# Nanobody recognition of an RNA 2',3'-cyclic phosphodiesterase

The target was the RNA 2',3'-cyclic phosphodiesterase of *Aquifex aeolicus*.

Target sequence: MKVVRAFVGFFTSKSINEVAERIKKEVDLKIMGKWVEPQNVHMTLQFLGDITEAQAIEVIKNLQEISKKNIPFRIKYKGLGVFPDVKRPRVLWIGVSEGANKLTNLAKEVARLNAKKGIIPKNSKNFVPHVTICRIKSYDRKTLNELLRKYRTVEFGEDEVNKIALISSTLTSVGPIYTVVEEFYLGG

Starting nanobody, numbered sequentially along the chain: QVQLVESGGGMVQPGGSLRLSCAASGFTFSYYYMSWVRRAPGKGPEWVSDIDSSGDYTYYADSVKGRFTISRDNAKNTLYLQMNSLKPEDTALYYCARDTGEYGWGTEFDHWGQGTQVTVSS

Structure prediction before any mutation:
Amino acid sequence: MKVVRAFVGFFTSKSINEVAERIKKEVDLKIMGKWVEPQNVHMTLQFLGDITEAQAIEVIKNLQEISKKNIPFRIKYKGLGVFPDVKRPRVLWIGVSEGANKLTNLAKEVARLNAKKGIIPKNSKNFVPHVTICRIKSYDRKTLNELLRKYRTVEFGEDEVNKIALISSTLTSVGPIYTVVEEFYLGG
Amino acid sequence: QVQLVESGGGMVQPGGSLRLSCAASGFTFSYYYMSWVRRAPGKGPEWVSDIDSSGDYTYYADSVKGRFTISRDNAKNTLYLQMNSLKPEDTALYYCARDTGEYGWGTEFDHWGQGTQVTVSS
């Protein structure tokens, strides 16, 4: 049975798409890894992993229903963080201040409908809105700590969340290629 | 169906060595980061080590650094953990976990093996 690697989310606007490149230059190889290219910067609402074509069809139906029940809203990007924590920093990300609760409610609705169809196991913890800018391979601890402190309250930009999409990824020799499988505008 | 099957656990004396294996099937193994996670009696899960999809980058918890070595063989769809200089506090059920690299919902691990028991005692 053929599967695709997919997530539910949306691509970010130009306001923050260049942040990864700026931070990469600032840390000057003291934080190394896969820094996200501007065209790949996105918000993930739910990572689906490997799904079948039948599962993708059900996700698409769920996204269509969700889009009808939600209206566009503004979000503001603020601060840097790491996952899972500062002792094990695997992902460097940009946080959300304004609109974080609306993003969380949207993400919970997506996860709830997909779980009803058995597509994704039940989520057991709270959603943390974030935009990944680097998947860290190696780092200098002092540099990372100073970076997180410096940017704790910095605002990077804003977006209007006006659509949600099913996005598939394909790993190639030059990095991931993201394909919008289907997208829906909020408000119907 | 994603399957992760650990083996290689057992009883050893302090200072001994064990090599754990995890056989993976049902997914493209080379696309995923992989982790070892352990659960000691009466405790929650503790992350031990991870390895990126190519095997070029490895990370370790401070408690095992210098004693444990994670590796993978993508041609055989197998993850390994070489454990040297074992201590009583290493006694735990050791799990192989598929690591999505996606942390927004509190856990990056979407599939687990059944675990293999490691017991370090005299």

All structures and changes in binding came from computation, not measurement.

## 1. Y33D/G101A

Y33D/G101A weakened predicted binding relative to the starting design. In the binder's CDR1, Tyr33 had hydrogen-bonded to target Lys137, whereas Asp33 formed salt bridges with Lys137 and Arg90. In CDR3, Ala101 kept glycine's backbone hydrogen bond to target Arg135 and added packing against it. However, binder Asp99 lost its salt bridge to target Arg88, and binder Tyr103 left target Pro84, which may have outweighed the gains.

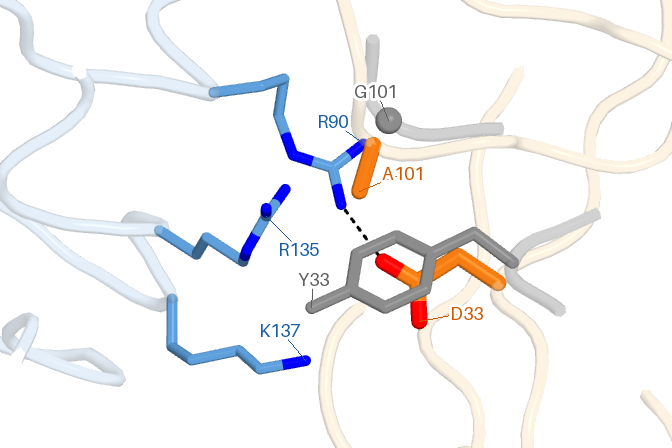
Y33D/G101A near target Arg90, Arg135 and Lys137, with old side chains gray, new ones orange and target residues blue. Throughout, dashed lines are the polar contacts of just the one model drawn; only those that persist from model to model count as bonds in the text.

## 2. Y31W/Y33D/T100M/G101A

Against the starting design, Y31W/Y33D/T100M/G101A roughly tied on predicted binding. The nanobody shifted, and the broad ring of Trp31 in CDR1 lay against target Val3, Val4, Arg5 and Asp50, whereas tyrosine had touched Leu171. In CDR3, Met100 took over threonine's contact with target Phe47, and Ala101 met Pro84. Binder Asp33 found no lasting partner, and Tyr103 lost target Phe83 and Pro84, so gains and losses perhaps cancelled.

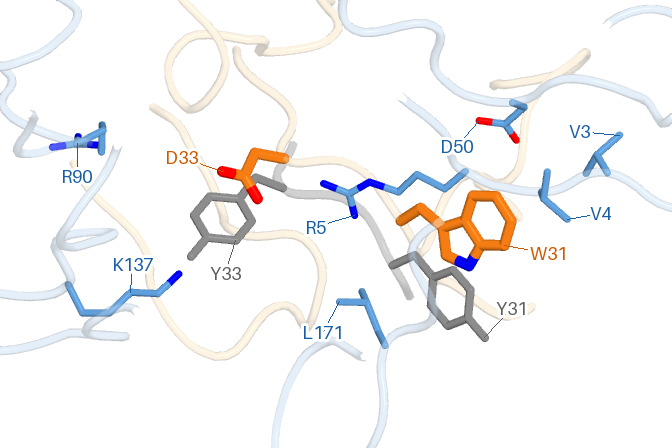
Y31W and Y33D with target Val3, Val4, Arg5, Asp50, Arg90, Lys137 and Leu171.

## 3. G106Q

With G106Q, predicted binding worsened. Gly106 in CDR3 had only grazed target Lys125 and Asn126; glutamine hydrogen-bonded to the Asn126 backbone and rested against Val128. Yet binder Asp99 and Glu102 lost their salt bridges to target Arg88 and Arg135, respectively. The loop may have needed glycine's small size or flexibility to position those charges.

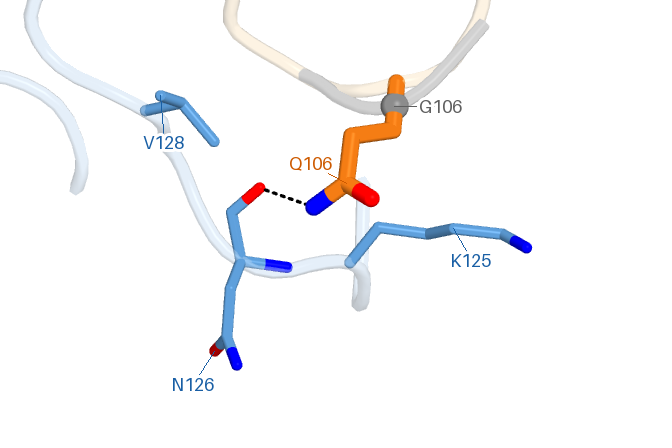
G106Q beside target Lys125, Asn126 and Val128.

## 4. D50T/S54E/G101A/E108D

D50T/S54E/G101A/E108D reduced modelled binding. In CDR2, binder Asp50 had paired with target Arg88 and Arg90, while neutral Thr50 hydrogen-bonded and packed with Arg90 alone. Glu54, replacing an unengaged serine, formed a salt bridge with target Arg5. In the shifted complex, binder Ala101 touched target Pro84, and binder Asp108 still paired with target Arg88 but lay near the like charge of Asp85. CDR3 also lost packing on target Phe47.

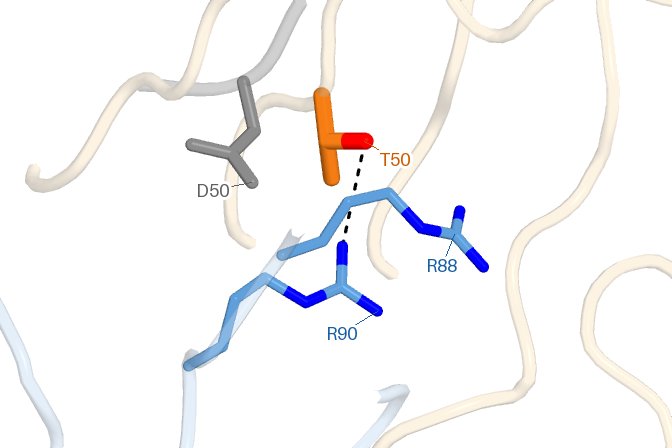
D50T beside target Arg88 and Arg90.

## 5. D50T/G101A/E108D

Compared with the starting design, still the best so far, D50T/G101A/E108D was predicted to lose on binding. Binder Thr50, Ala101 and Asp108 again met target Arg90, Pro84 and Arg88, respectively. Again the nanobody moved, its Asp99 parted from target Arg88, and its Thr100 and Glu102 left target Phe47. The setback therefore did not require S54E.

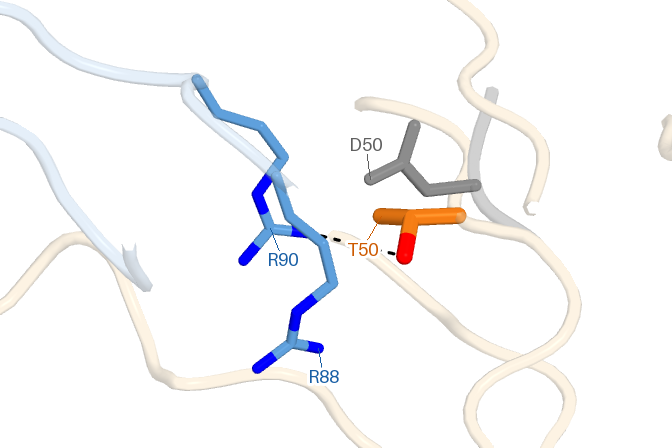
D50T with target Arg88 and Arg90.

## 6. Y33D/D50T/S53P/D56E/G101A

Y33D/D50T/S53P/D56E/G101A strengthened predicted binding and became the best design so far. The nanobody settled differently: its Asp33 formed salt bridges with target Arg90 and Arg135, its Thr50 packed against Arg90, and its Ala101 met Pro84. Binder Thr28 gained hydrogen bonds to target Asp50. In CDR2, Pro53 made no stable contact and Glu56 only brushed target Lys137.

Y33D and D50T had each appeared without the other in losing candidates. Together they may have relocated a negative charge favorably among the target's arginines, although no candidate isolated that pairing.

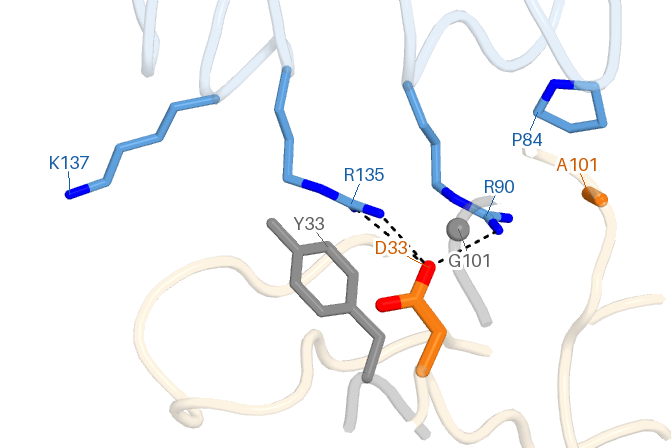
Y33D and G101A with target Pro84, Arg90, Arg135 and Lys137.

## 7. T28Y/W105S/T107N

Against candidate 6, T28Y/W105S/T107N lost on computed binding. Trp105 in CDR3 had hydrogen-bonded to the backbone of target Leu45 and nestled among Ala107, Lys108, Ala111, Asn123 and Phe127; serine touched only Asn126. Binder Tyr28 packed against target Asp50 without threonine's hydrogen bonds, while binder Asn107 gained a hydrogen bond to target Asn126. Removing the large indole was plausibly the main cost, though it was not tested alone.

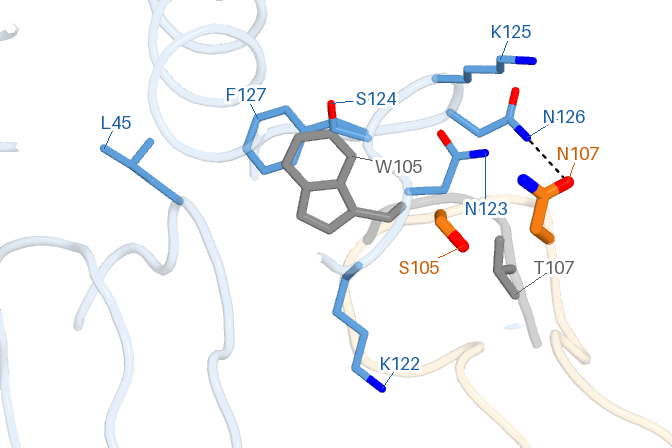
W105S and T107N with target Leu45 and the stretch from Lys122 to Phe127.

## 8. S54E/E56D/K65E/T100M/E108D

With S54E/E56D/K65E/T100M/E108D, predicted binding improved, and all the mutations were carried forward. Binder Thr100 had lacked a steady partner in candidate 6, but the longer, nonpolar methionine reached target Phe47. Binder Asp108 preserved the salt bridge to target Arg88. The nanobody's Glu54 and Asp56 made only glancing contacts, and framework Glu65 had no lasting one. Methionine against an aromatic ring offered the clearest explanation, although its share remained uncertain.

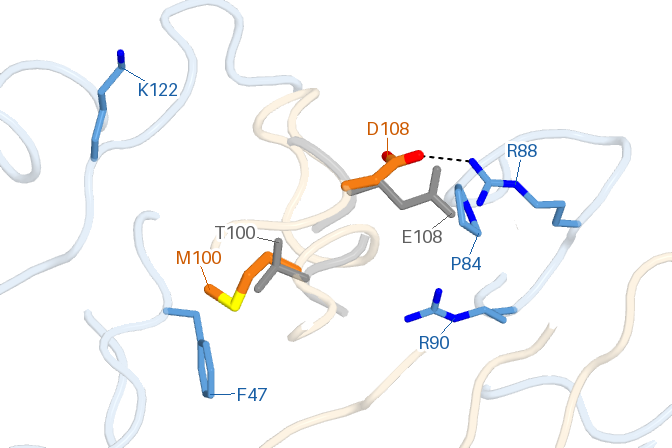
E108D and T100M with target Phe47, Pro84, Arg88, Arg90 and Lys122.

## 9. D56E/E65K

D56E/E65K left predicted binding essentially unchanged, and candidate 8 was retained. The longer Glu56 in CDR2 reached target Lys34 to form a salt bridge, while framework position 65 stayed unengaged. Binder Thr50 lost its packing on target Arg90. Salt bridges at a protein surface often add little, because water already solvates both charges well.

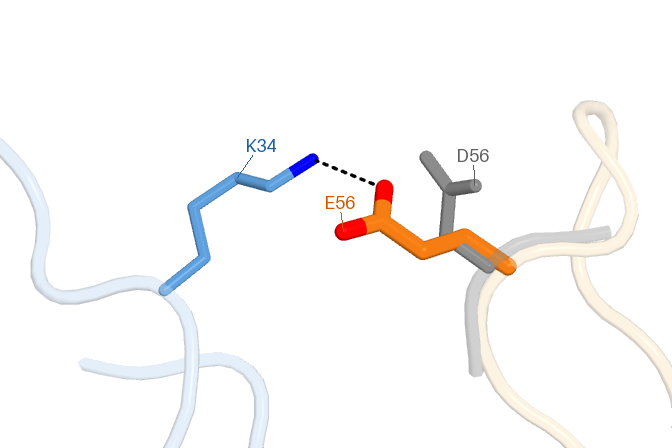
D56E beside target Lys34.

## 10. Y31T/D52W

Against the best design so far, Y31T/D52W lost heavily on predicted binding. Binder Tyr31 had spanned target Val3, Val4, Arg5 and Asp50, but the smaller threonine held only Arg5. Neighboring Tyr32 also lost its packing on target Phe47 and Gly49. In CDR2, Trp52 packed against target Lys34, Arg135 and Lys137, where aspartate had scarcely made contact. Either the diminished CDR1 surface or the replacement of an acid by bulk beside basic residues could have been responsible.

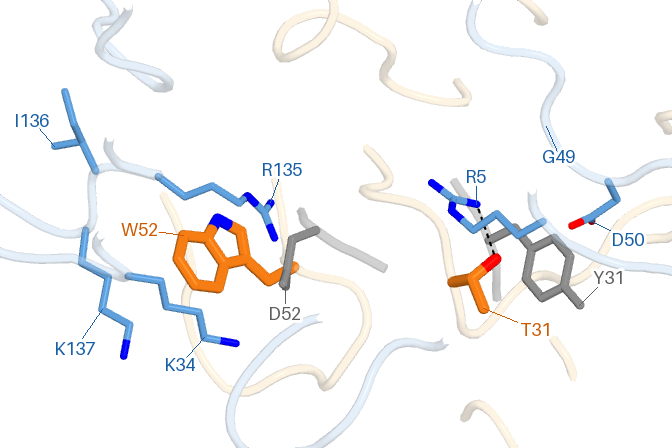
Y31T/D52W with target Arg5, Lys34, Gly49, Asp50, Arg135 and Lys137.

## 11. Y31W/E54S

For Y31W/E54S, computed binding held about level, and neither mutation was kept. Binder Trp31 covered the same target residues as tyrosine, though without the hydrogen bonds to Val3 and Arg5. Binder Ser54 gave up only faint contacts with target Leu171 and Thr172. This suggested that aromatic coverage mattered more at position 31 than those hydrogen bonds.

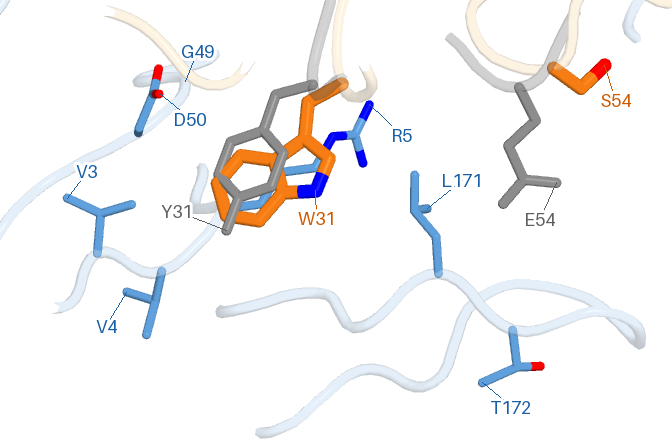
Y31W/E54S with target Val3, Val4, Arg5, Asp50, Leu171 and Thr172.

## 12. E54S/E65K/D108E/F109Y

E54S/E65K/D108E/F109Y strengthened modelled binding and replaced candidate 8 as the best design so far. Binder Ser54 and Lys65 had no steady partners. In CDR3, Glu108 maintained the salt bridge to target Arg88 while approaching the like-charged Asp85, and Tyr109 just reached Arg88, which phenylalanine had not. These contacts did not explain the improvement.

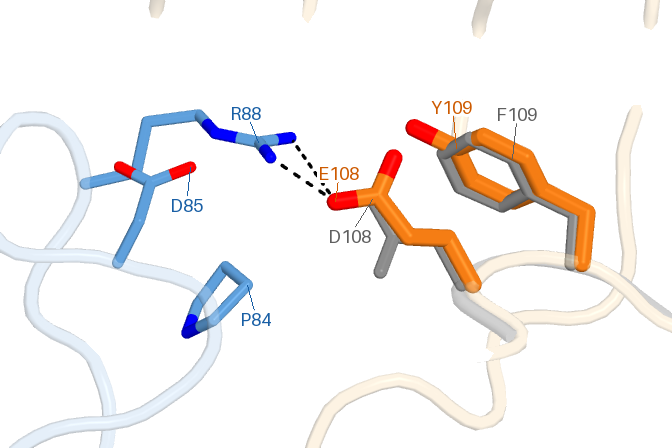
D108E and F109Y with target Pro84, Asp85 and Arg88.

## 13. D99Y

D99Y sharply weakened predicted binding. Asp99 in CDR3 had by now formed a salt bridge with target Arg90. With tyrosine there, the nanobody could not be placed reliably on the target, so no new contacts could be assigned. The lost charge, the added bulk or both may have disrupted the fit.

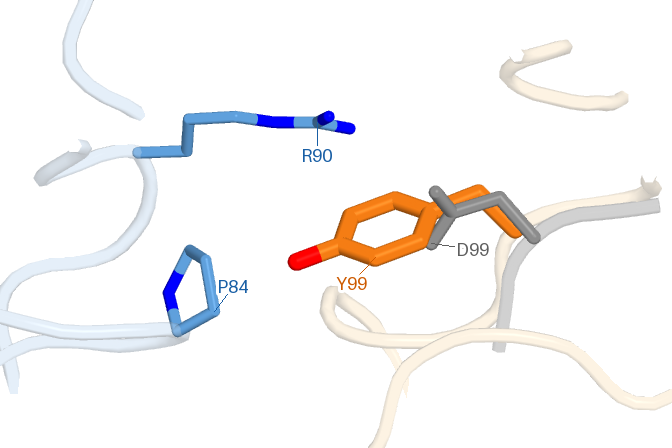
D99Y near target Pro84 and Arg90.

## 14. Y59K

Against candidate 12, Y59K lost by a wide margin on predicted binding. Tyr59 in CDR2 had lain against target Arg90 and hydrogen-bonded to the Ile136 backbone. Lysine instead bonded to the backbone of target Lys137, the nanobody shifted, and its Thr28 lost hold of target Asp50. A flexible cation probably suited this basic patch poorly compared with an aromatic ring.

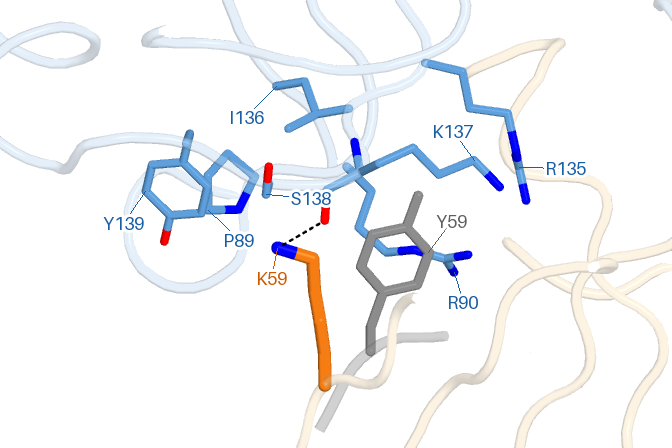
Y59K with target Pro89, Arg90 and the stretch from Arg135 to Tyr139.

## What the predictions favored

Candidate 12 was the best overall, with a confidently modelled interface and far better predicted binding than the start. Its net mutations were Y33D/D50T/S53P/T100M/G101A/F109Y.

Final sequence: QVQLVESGGGMVQPGGSLRLSCAASGFTFSYYDMSWVRRAPGKGPEWVSTIDPSGDYTYYADSVKGRFTISRDNAKNTLYLQMNSLKPEDTALYYCARDMAEYGWGTEYDHWGQGTQVTVSS

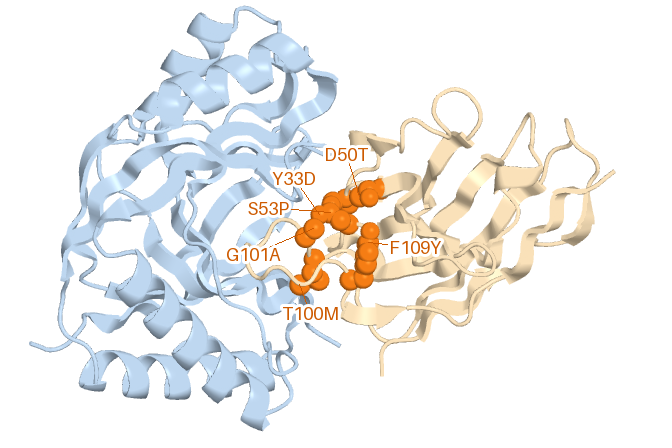
The final complex, with the target pale blue, the binder pale orange and side chains that differ from the start as orange spheres.

The predictions favored well-placed acids facing the target's arginines: binder Asp33 and Asp99 at Arg90, Glu102 at Arg135, and Glu108 at Arg88. Neutral Thr50 and aromatic Tyr59 completed the binder's packing around target Arg90. Single mutations gave the firmest support for keeping Asp99 and Tyr59 and, in the starting design, Gly106.

Elsewhere, the favored binder carried a large aromatic residue at position 31 against target Val4 and Arg5, and hydrogen-bonding Thr28 and Tyr32 at target Asp50. Its nonpolar Met100 covered target Phe47, its Gly104 paired backbones with target Val128, and its Trp105 lay between the target's helix and Phe127.

The predictions argued against a bulky neutral residue at binder position 99, a positive charge at 59 and, less directly, small side chains at 31 and 105. New contacts alone were an unreliable guide, since several candidates gained them while losing established ones and were predicted to bind no better.